Designing a Minibinder for a Bacterial Thymidine Kinase

The starting design is a 69-residue minibinder that lays its third strand alongside a strand of the target and rests its helix on the neighbouring surface. The target is thymidine kinase from Acetobacteraceae, or possibly one domain of it. All structures and binding effects described here are computed predictions, presumably reasonable but not measured.

Target sequence: MVRGILTVYAGPMFAGKSAHLLQEHPDVRSTLCLAPAFDTRSGAAIHSRVGLSRPARSVRAWPDDAAEYDHILLDEGHFMIAPHYAGDVVADINRTLDQGIHVSVSGLDTDFMRQAFDVMARLRAMADRYILLQARCHVCGAPAYWTAKKRQTAYVLETGDDDLYEARCESHWAPP

Starting binder sequence: QEKKVEEDEDGNSILKIKLKRNGQEYLVEFRSKEPKAFKVDEETGEITVYDKNESFRKQTELSLSRLLQ

Binder residues Leu27, Glu29 and Arg31 form backbone hydrogen bonds with target Leu132, Tyr130 and Asp128, respectively. Binder Tyr26 and Val28 add side-chain packing, while the helix reaches target His20, Gln23 and Arg129. Each variant is built on the best design so far, called the template. Residues belong to the binder unless marked as the target's.

1. Q24L/L27D/K58R replaces Leu27, which lies against target Leu132 and Tyr145, and two residues with no lasting target contact. With these mutations, recognition of the target is predicted to improve, and the variant becomes the template. The binder shifts, Leu24 meets target Arg136, and Asp27 keeps the strand pairing but loses the packing against target Tyr145. Phe30, Ser55 and Gln59 gain contacts with target Ile131, His102 and Ile5, respectively. This comparison alone cannot divide the credit among the mutations.

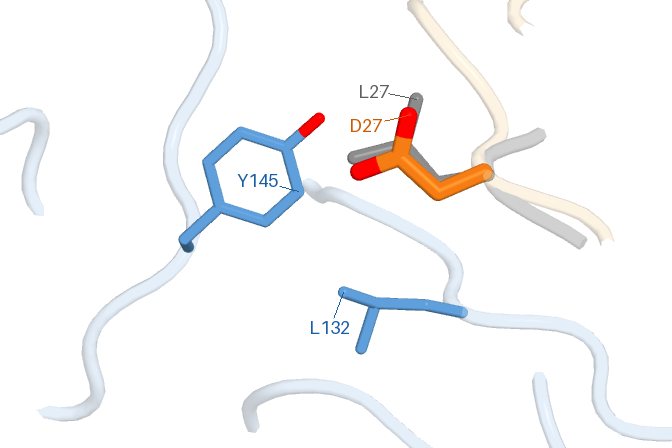
L27D beside target Leu132 and Tyr145, with the old side chain gray, the new one orange and target residues blue. Only one of the repeated predictions is pictured each time, with dashes for its possible hydrogen bonds; a bond that most other predictions lack is treated as absent in the text.

2. F56K replaces a helix residue whose ring rests on target Ile5 and Arg129. The prediction places it below the template. Lys56 finds no steady partner, and the binder moves, losing the contacts just gained by Phe30, Ser55 and Gln59. A flexible cation is probably a poor substitute for a ring beside an isoleucine and an arginine.

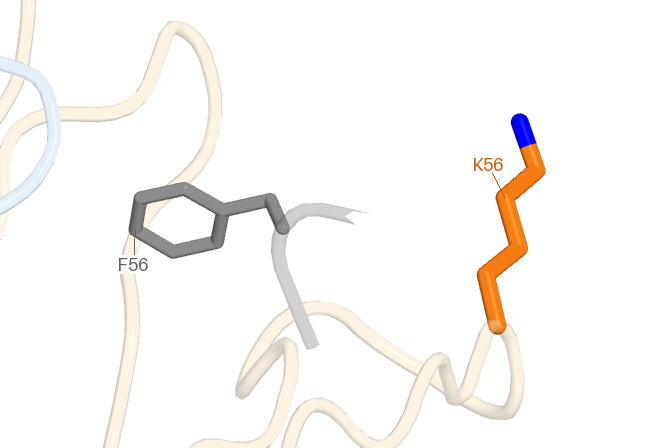
F56K, with the old binder laid onto the new pose and no target residue near enough to draw.

3. T60H enlarges a residue that only grazes target Arg129. The result is a loss of predicted affinity. His60 and Ser63 both lean on that arginine, but Asp27 and Phe30 lose packing and Ser55 loses its hydrogen bond. The ring may gain its local contact at the expense of the wider fit.

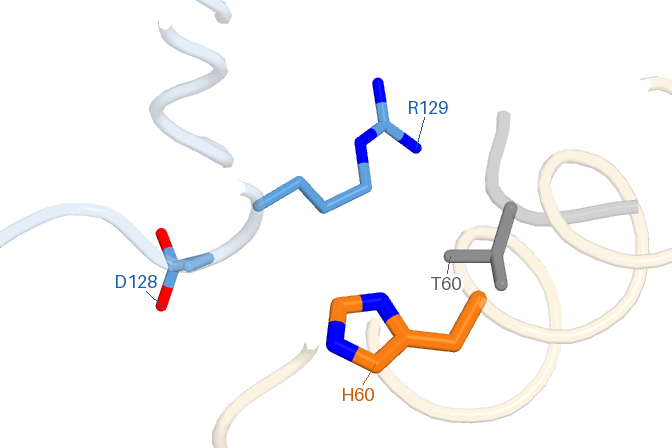
T60H beside target Asp128 and Arg129.

4. L24N/L62F changes Leu24, which lies against target Arg136, and Leu62, which brushes target Glu24. The computed verdict is a large loss. The binder can no longer be placed reliably, so its contacts are unknown. Lost nonpolar packing at position 24, added bulk at 62, or both could be responsible.

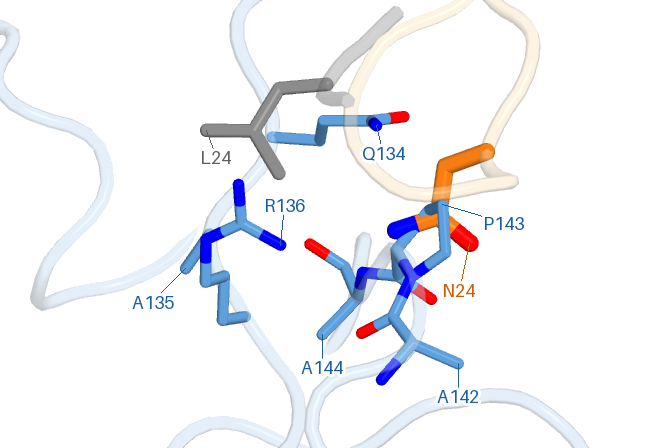
L24N laid onto the template's pose, near target Gln134, Ala135, Arg136 and Pro143.

5. Y26F/N53Q alters Tyr26, seated on target His20 and Leu133, and loop residue Asn53, in faint contact with target Val2 and Ile5. Should both mutations be made, recognition is expected to deteriorate. Phe26 keeps the ring's packing and Gln53 reaches target Val2, but Ser55 and Ser63 lose hydrogen bonds and Phe56 leaves target Arg129. The helix appears less well seated, though either mutation could be the cause.

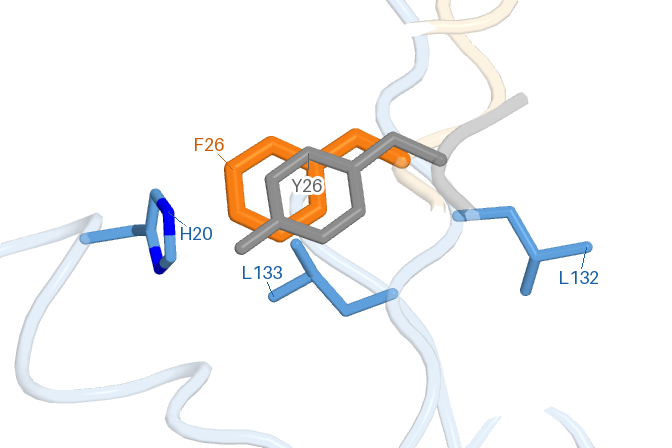
Y26F beside target His20, Leu132 and Leu133.

6. T60I puts a nonpolar side chain where threonine skims target Arg129. Modelling places it far below the template. No dependable bound structure emerges to explain why. Since histidine also fares worse, this position probably prefers threonine's small size or its hydroxyl.

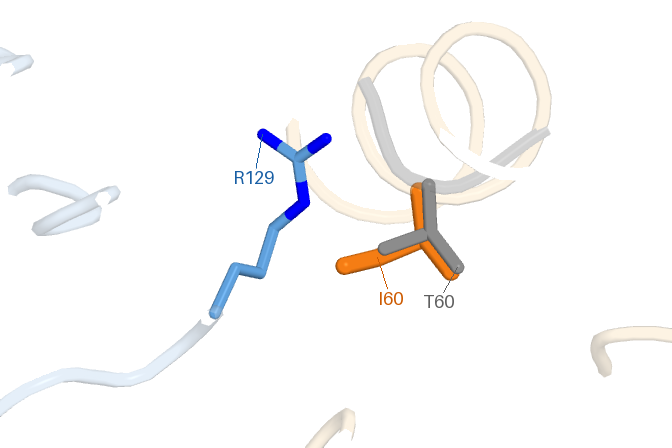
T60I laid onto the template's pose, beside target Arg129.

7. N22V/E29L replaces Asn22, whose backbone hydrogen-bonds to target Arg136, and Glu29, which forms a salt bridge with target Arg124. Predicted affinity falls sharply. Val22 makes only glancing contact, and Leu29 keeps its backbone bond to target Tyr130 but cannot pair charges. Either lost polar interaction may matter, as may packing lost at Asp27, Phe30 and Phe56.

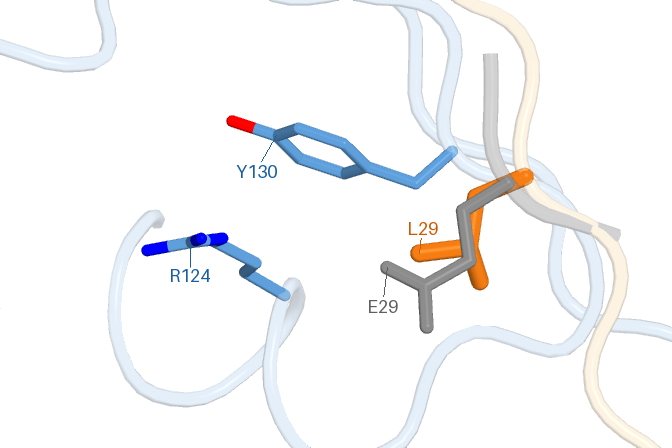
E29L beside target Arg124 and Tyr130.

8. E25K reverses the charge of a strand residue that lightly touches target Leu132, Gln134 and Tyr145. The modelled verdict is a large loss. Lys25 gains both packing and a backbone hydrogen bond with target Gln134, so the contacts do not explain the result. Added positive charge may be unwelcome along a target segment carrying several arginines.

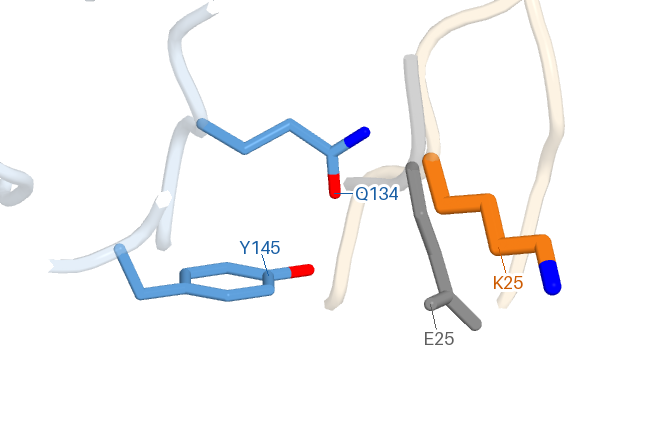
E25K beside target Gln134 and Tyr145.

9. L62F/L67D changes two helix leucines in marginal contact with target Glu24 and His20, respectively. With this pair, recognition is predicted to deteriorate severely. The binder has no convincing placement. Phe62 has now appeared in two poor variants, though never alone, and the charge at position 67 could also be at fault.

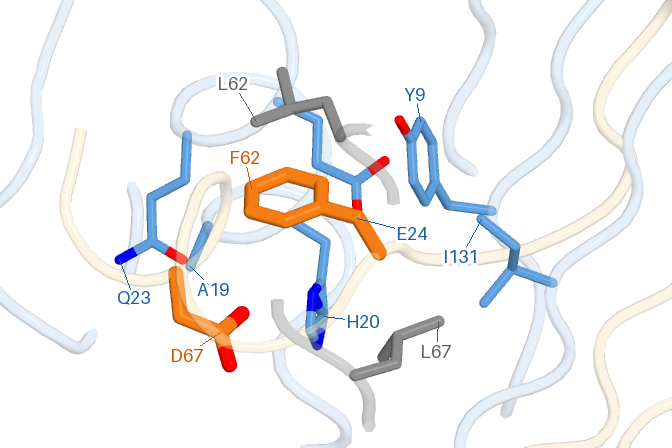
L62F/L67D laid onto the template's pose, near target His20, Gln23, Glu24 and Ile131.

10. R31Y/F56R/R66S replaces Arg31, backbone-paired with target Asp128; Phe56, resting on target Ile5 and Arg129; and Arg66, lying against target Gln23 and Glu24. The calculation ranks it far below the template. Its bound position is uncertain. Arg56 may share the drawback of Lys56, but the three effects cannot be separated.

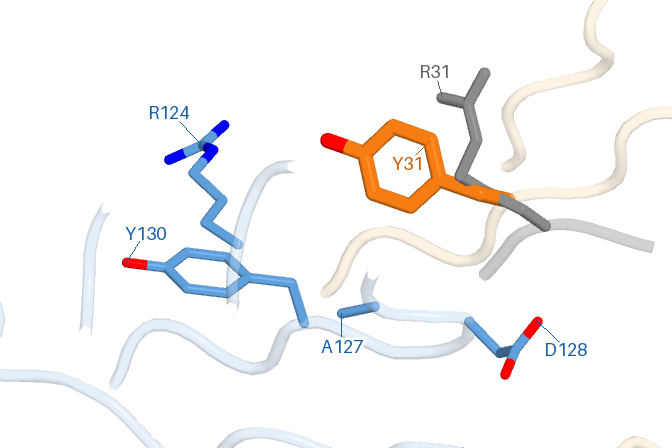
R31Y with target Arg124, Ala127, Asp128 and Tyr130.

11. L24A/E29Q shortens the leucine touching target Arg136 and neutralizes the glutamate paired with target Arg124. The outcome is a large drop in predicted affinity. No reliable complex is found. Reduced packing and loss of the salt bridge are both plausible causes.

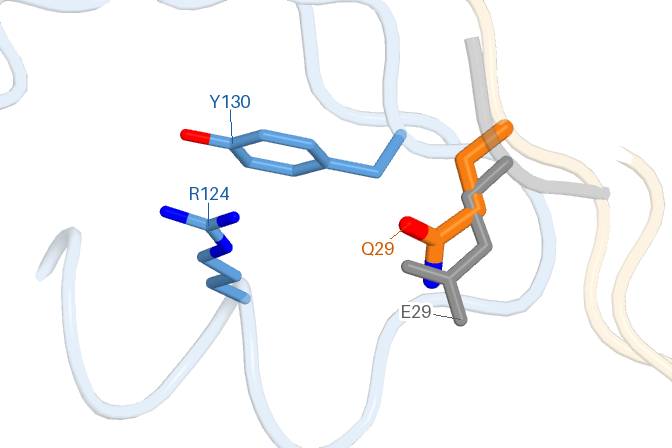
E29Q with target Arg124 and Tyr130.

12. N53I/F56W changes Asn53, at the fringe of target Val2 and Ile5, and enlarges the ring on target Ile5 and Arg129. The computed verdict is a heavy loss. Ile53 has no steady partner, while Trp56 keeps the ring's contacts and adds target Asp128. The binder shifts, and Phe30, Ser55 and Gln59 lose contacts as they do with F56K. Phenylalanine may suit this space particularly well, although Ile53 could share the blame.

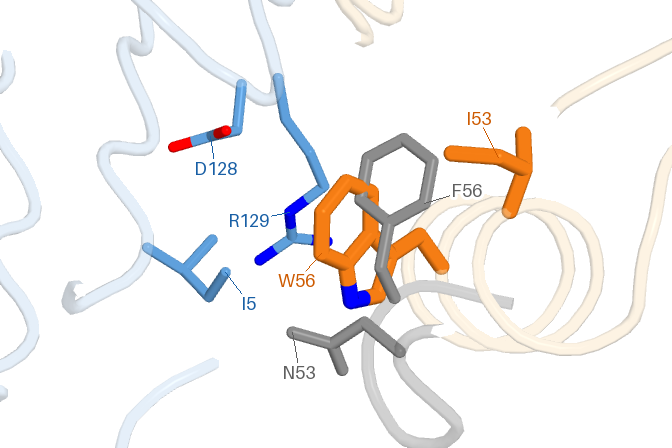
N53I/F56W with target Ile5, Asp128 and Arg129, the old binder laid onto the new pose.

13. L24Q returns the leucine lying against target Arg136 to the original glutamine. Should it be made, recognition is expected to deteriorate greatly. The binder again lacks a trustworthy placement. This reversal isolates one mutation from variant 1 and shows that the template depends on Leu24, probably because it covers the nonpolar stem of the target arginine.

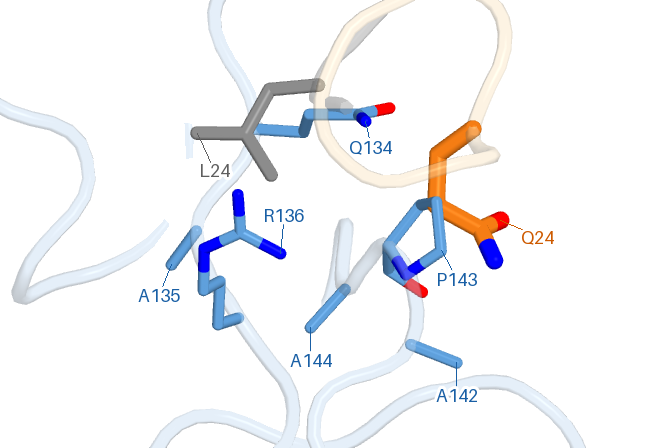
L24Q laid onto the template's pose, near target Gln134, Ala135, Arg136 and Pro143.

14. Q59M replaces a helix glutamine that touches target Ile5 and hydrogen-bonds to target Arg129. The prediction places it above the template, and it is carried forward. Met59 nestles against target Ile5, His102 and Arg129, while Ser63 and Arg66 lose contact with target Glu24. A flexible nonpolar chain probably fits this face of the target's sheet better than an amide does.

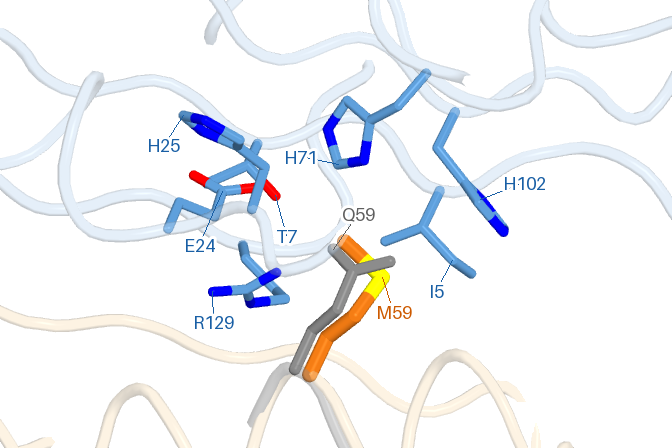
Q59M among target residues including Ile5, His102 and Arg129.

15. E25T/V28I changes Glu25, which brushes target Leu132, Gln134 and Tyr145, and Val28, which sits on target Ile131. Predicted affinity rises, and the variant becomes the template. Thr25 makes a backbone hydrogen bond to target Gln134, which Leu24 now also touches, and Ile28 stays on target Ile131. Lys25 makes the same bond, so that alone is unlikely to explain the gain. Threonine's preference for strands or isoleucine's extra carbon may help.

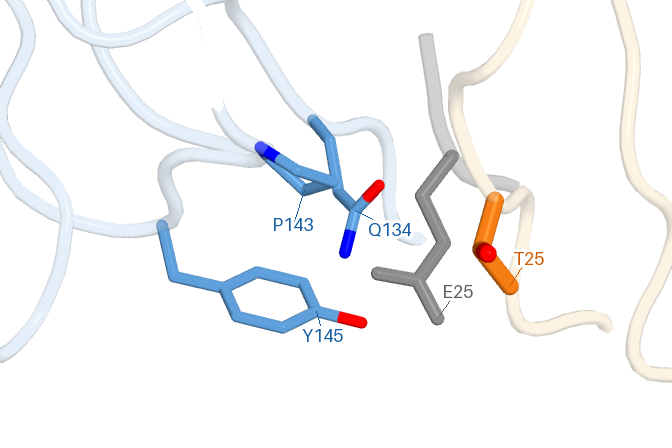
E25T beside target Gln134, Pro143 and Tyr145.

16. G23W adds a large side chain to a loop glycine that scarcely reaches target Arg136 and Pro143. The modelled verdict is a loss. Trp23 makes no firmer contact, Asn22 loses its bond to target Arg136, and Leu24 leaves target Gln134 and Ala135. Glycine probably permits a turn that positions both neighbours.

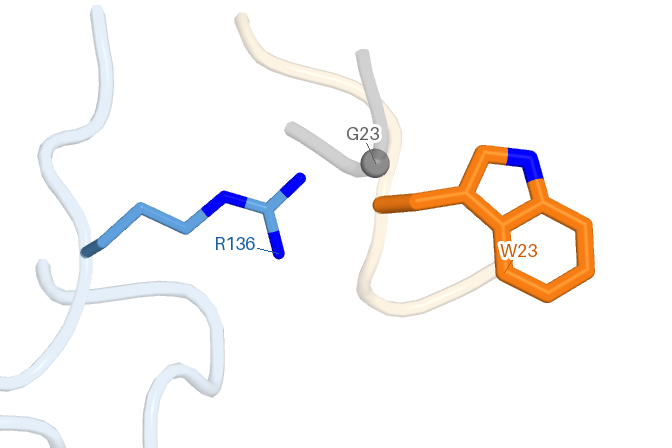
G23W beside target Arg136.

The best design is variant 15, which carries Q24L/E25T/L27D/V28I/K58R/Q59M and is predicted to bind far better than the starting design.

Final binder sequence: QEKKVEEDEDGNSILKIKLKRNGLTYDIEFRSKEPKAFKVDEETGEITVYDKNESFRRMTELSLSRLLQ

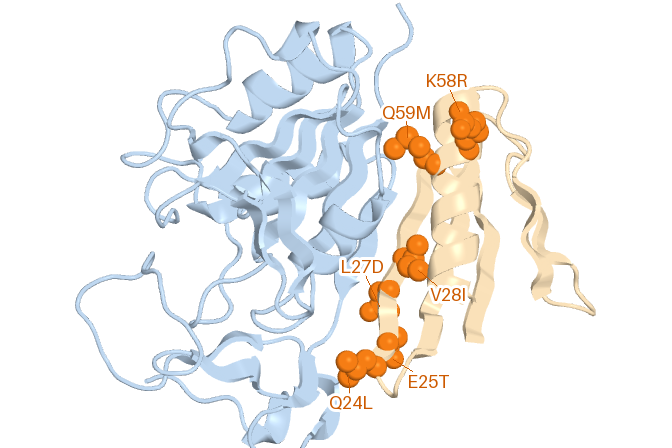
The final complex, with the target pale blue, the binder pale orange and side chains that differ from the start as orange spheres.

The predictions favor a binder strand that pairs through positions 27, 29 and 31 with target Leu132, Tyr130 and Asp128. Leucine at 24 has the clearest support, and in the final design it covers target Gln134, Ala135, Arg136 and Pro143. Aromatic and aliphatic side chains continue the packing, with Tyr26 on target His20 and Leu133, and Ile28 and Phe30 on target Ile131. Thr25 and Asp27 supply hydrogen bonds to target Gln134 and Tyr145, respectively. Glutamate at 29 seems worth keeping, although it is never changed alone and its salt bridge is not evident in the final complex.

On the helix, the predictions favor phenylalanine at 56 and methionine at 59 over target Ile5 and Arg129, with a small threonine at 60. They disfavor glutamine at 24, lysine at 25 or 56, larger residues at 60, and tryptophan in place of Gly23. Tryptophan at 56 and phenylalanine at 62 are also suspect, though only on the evidence of combined mutations.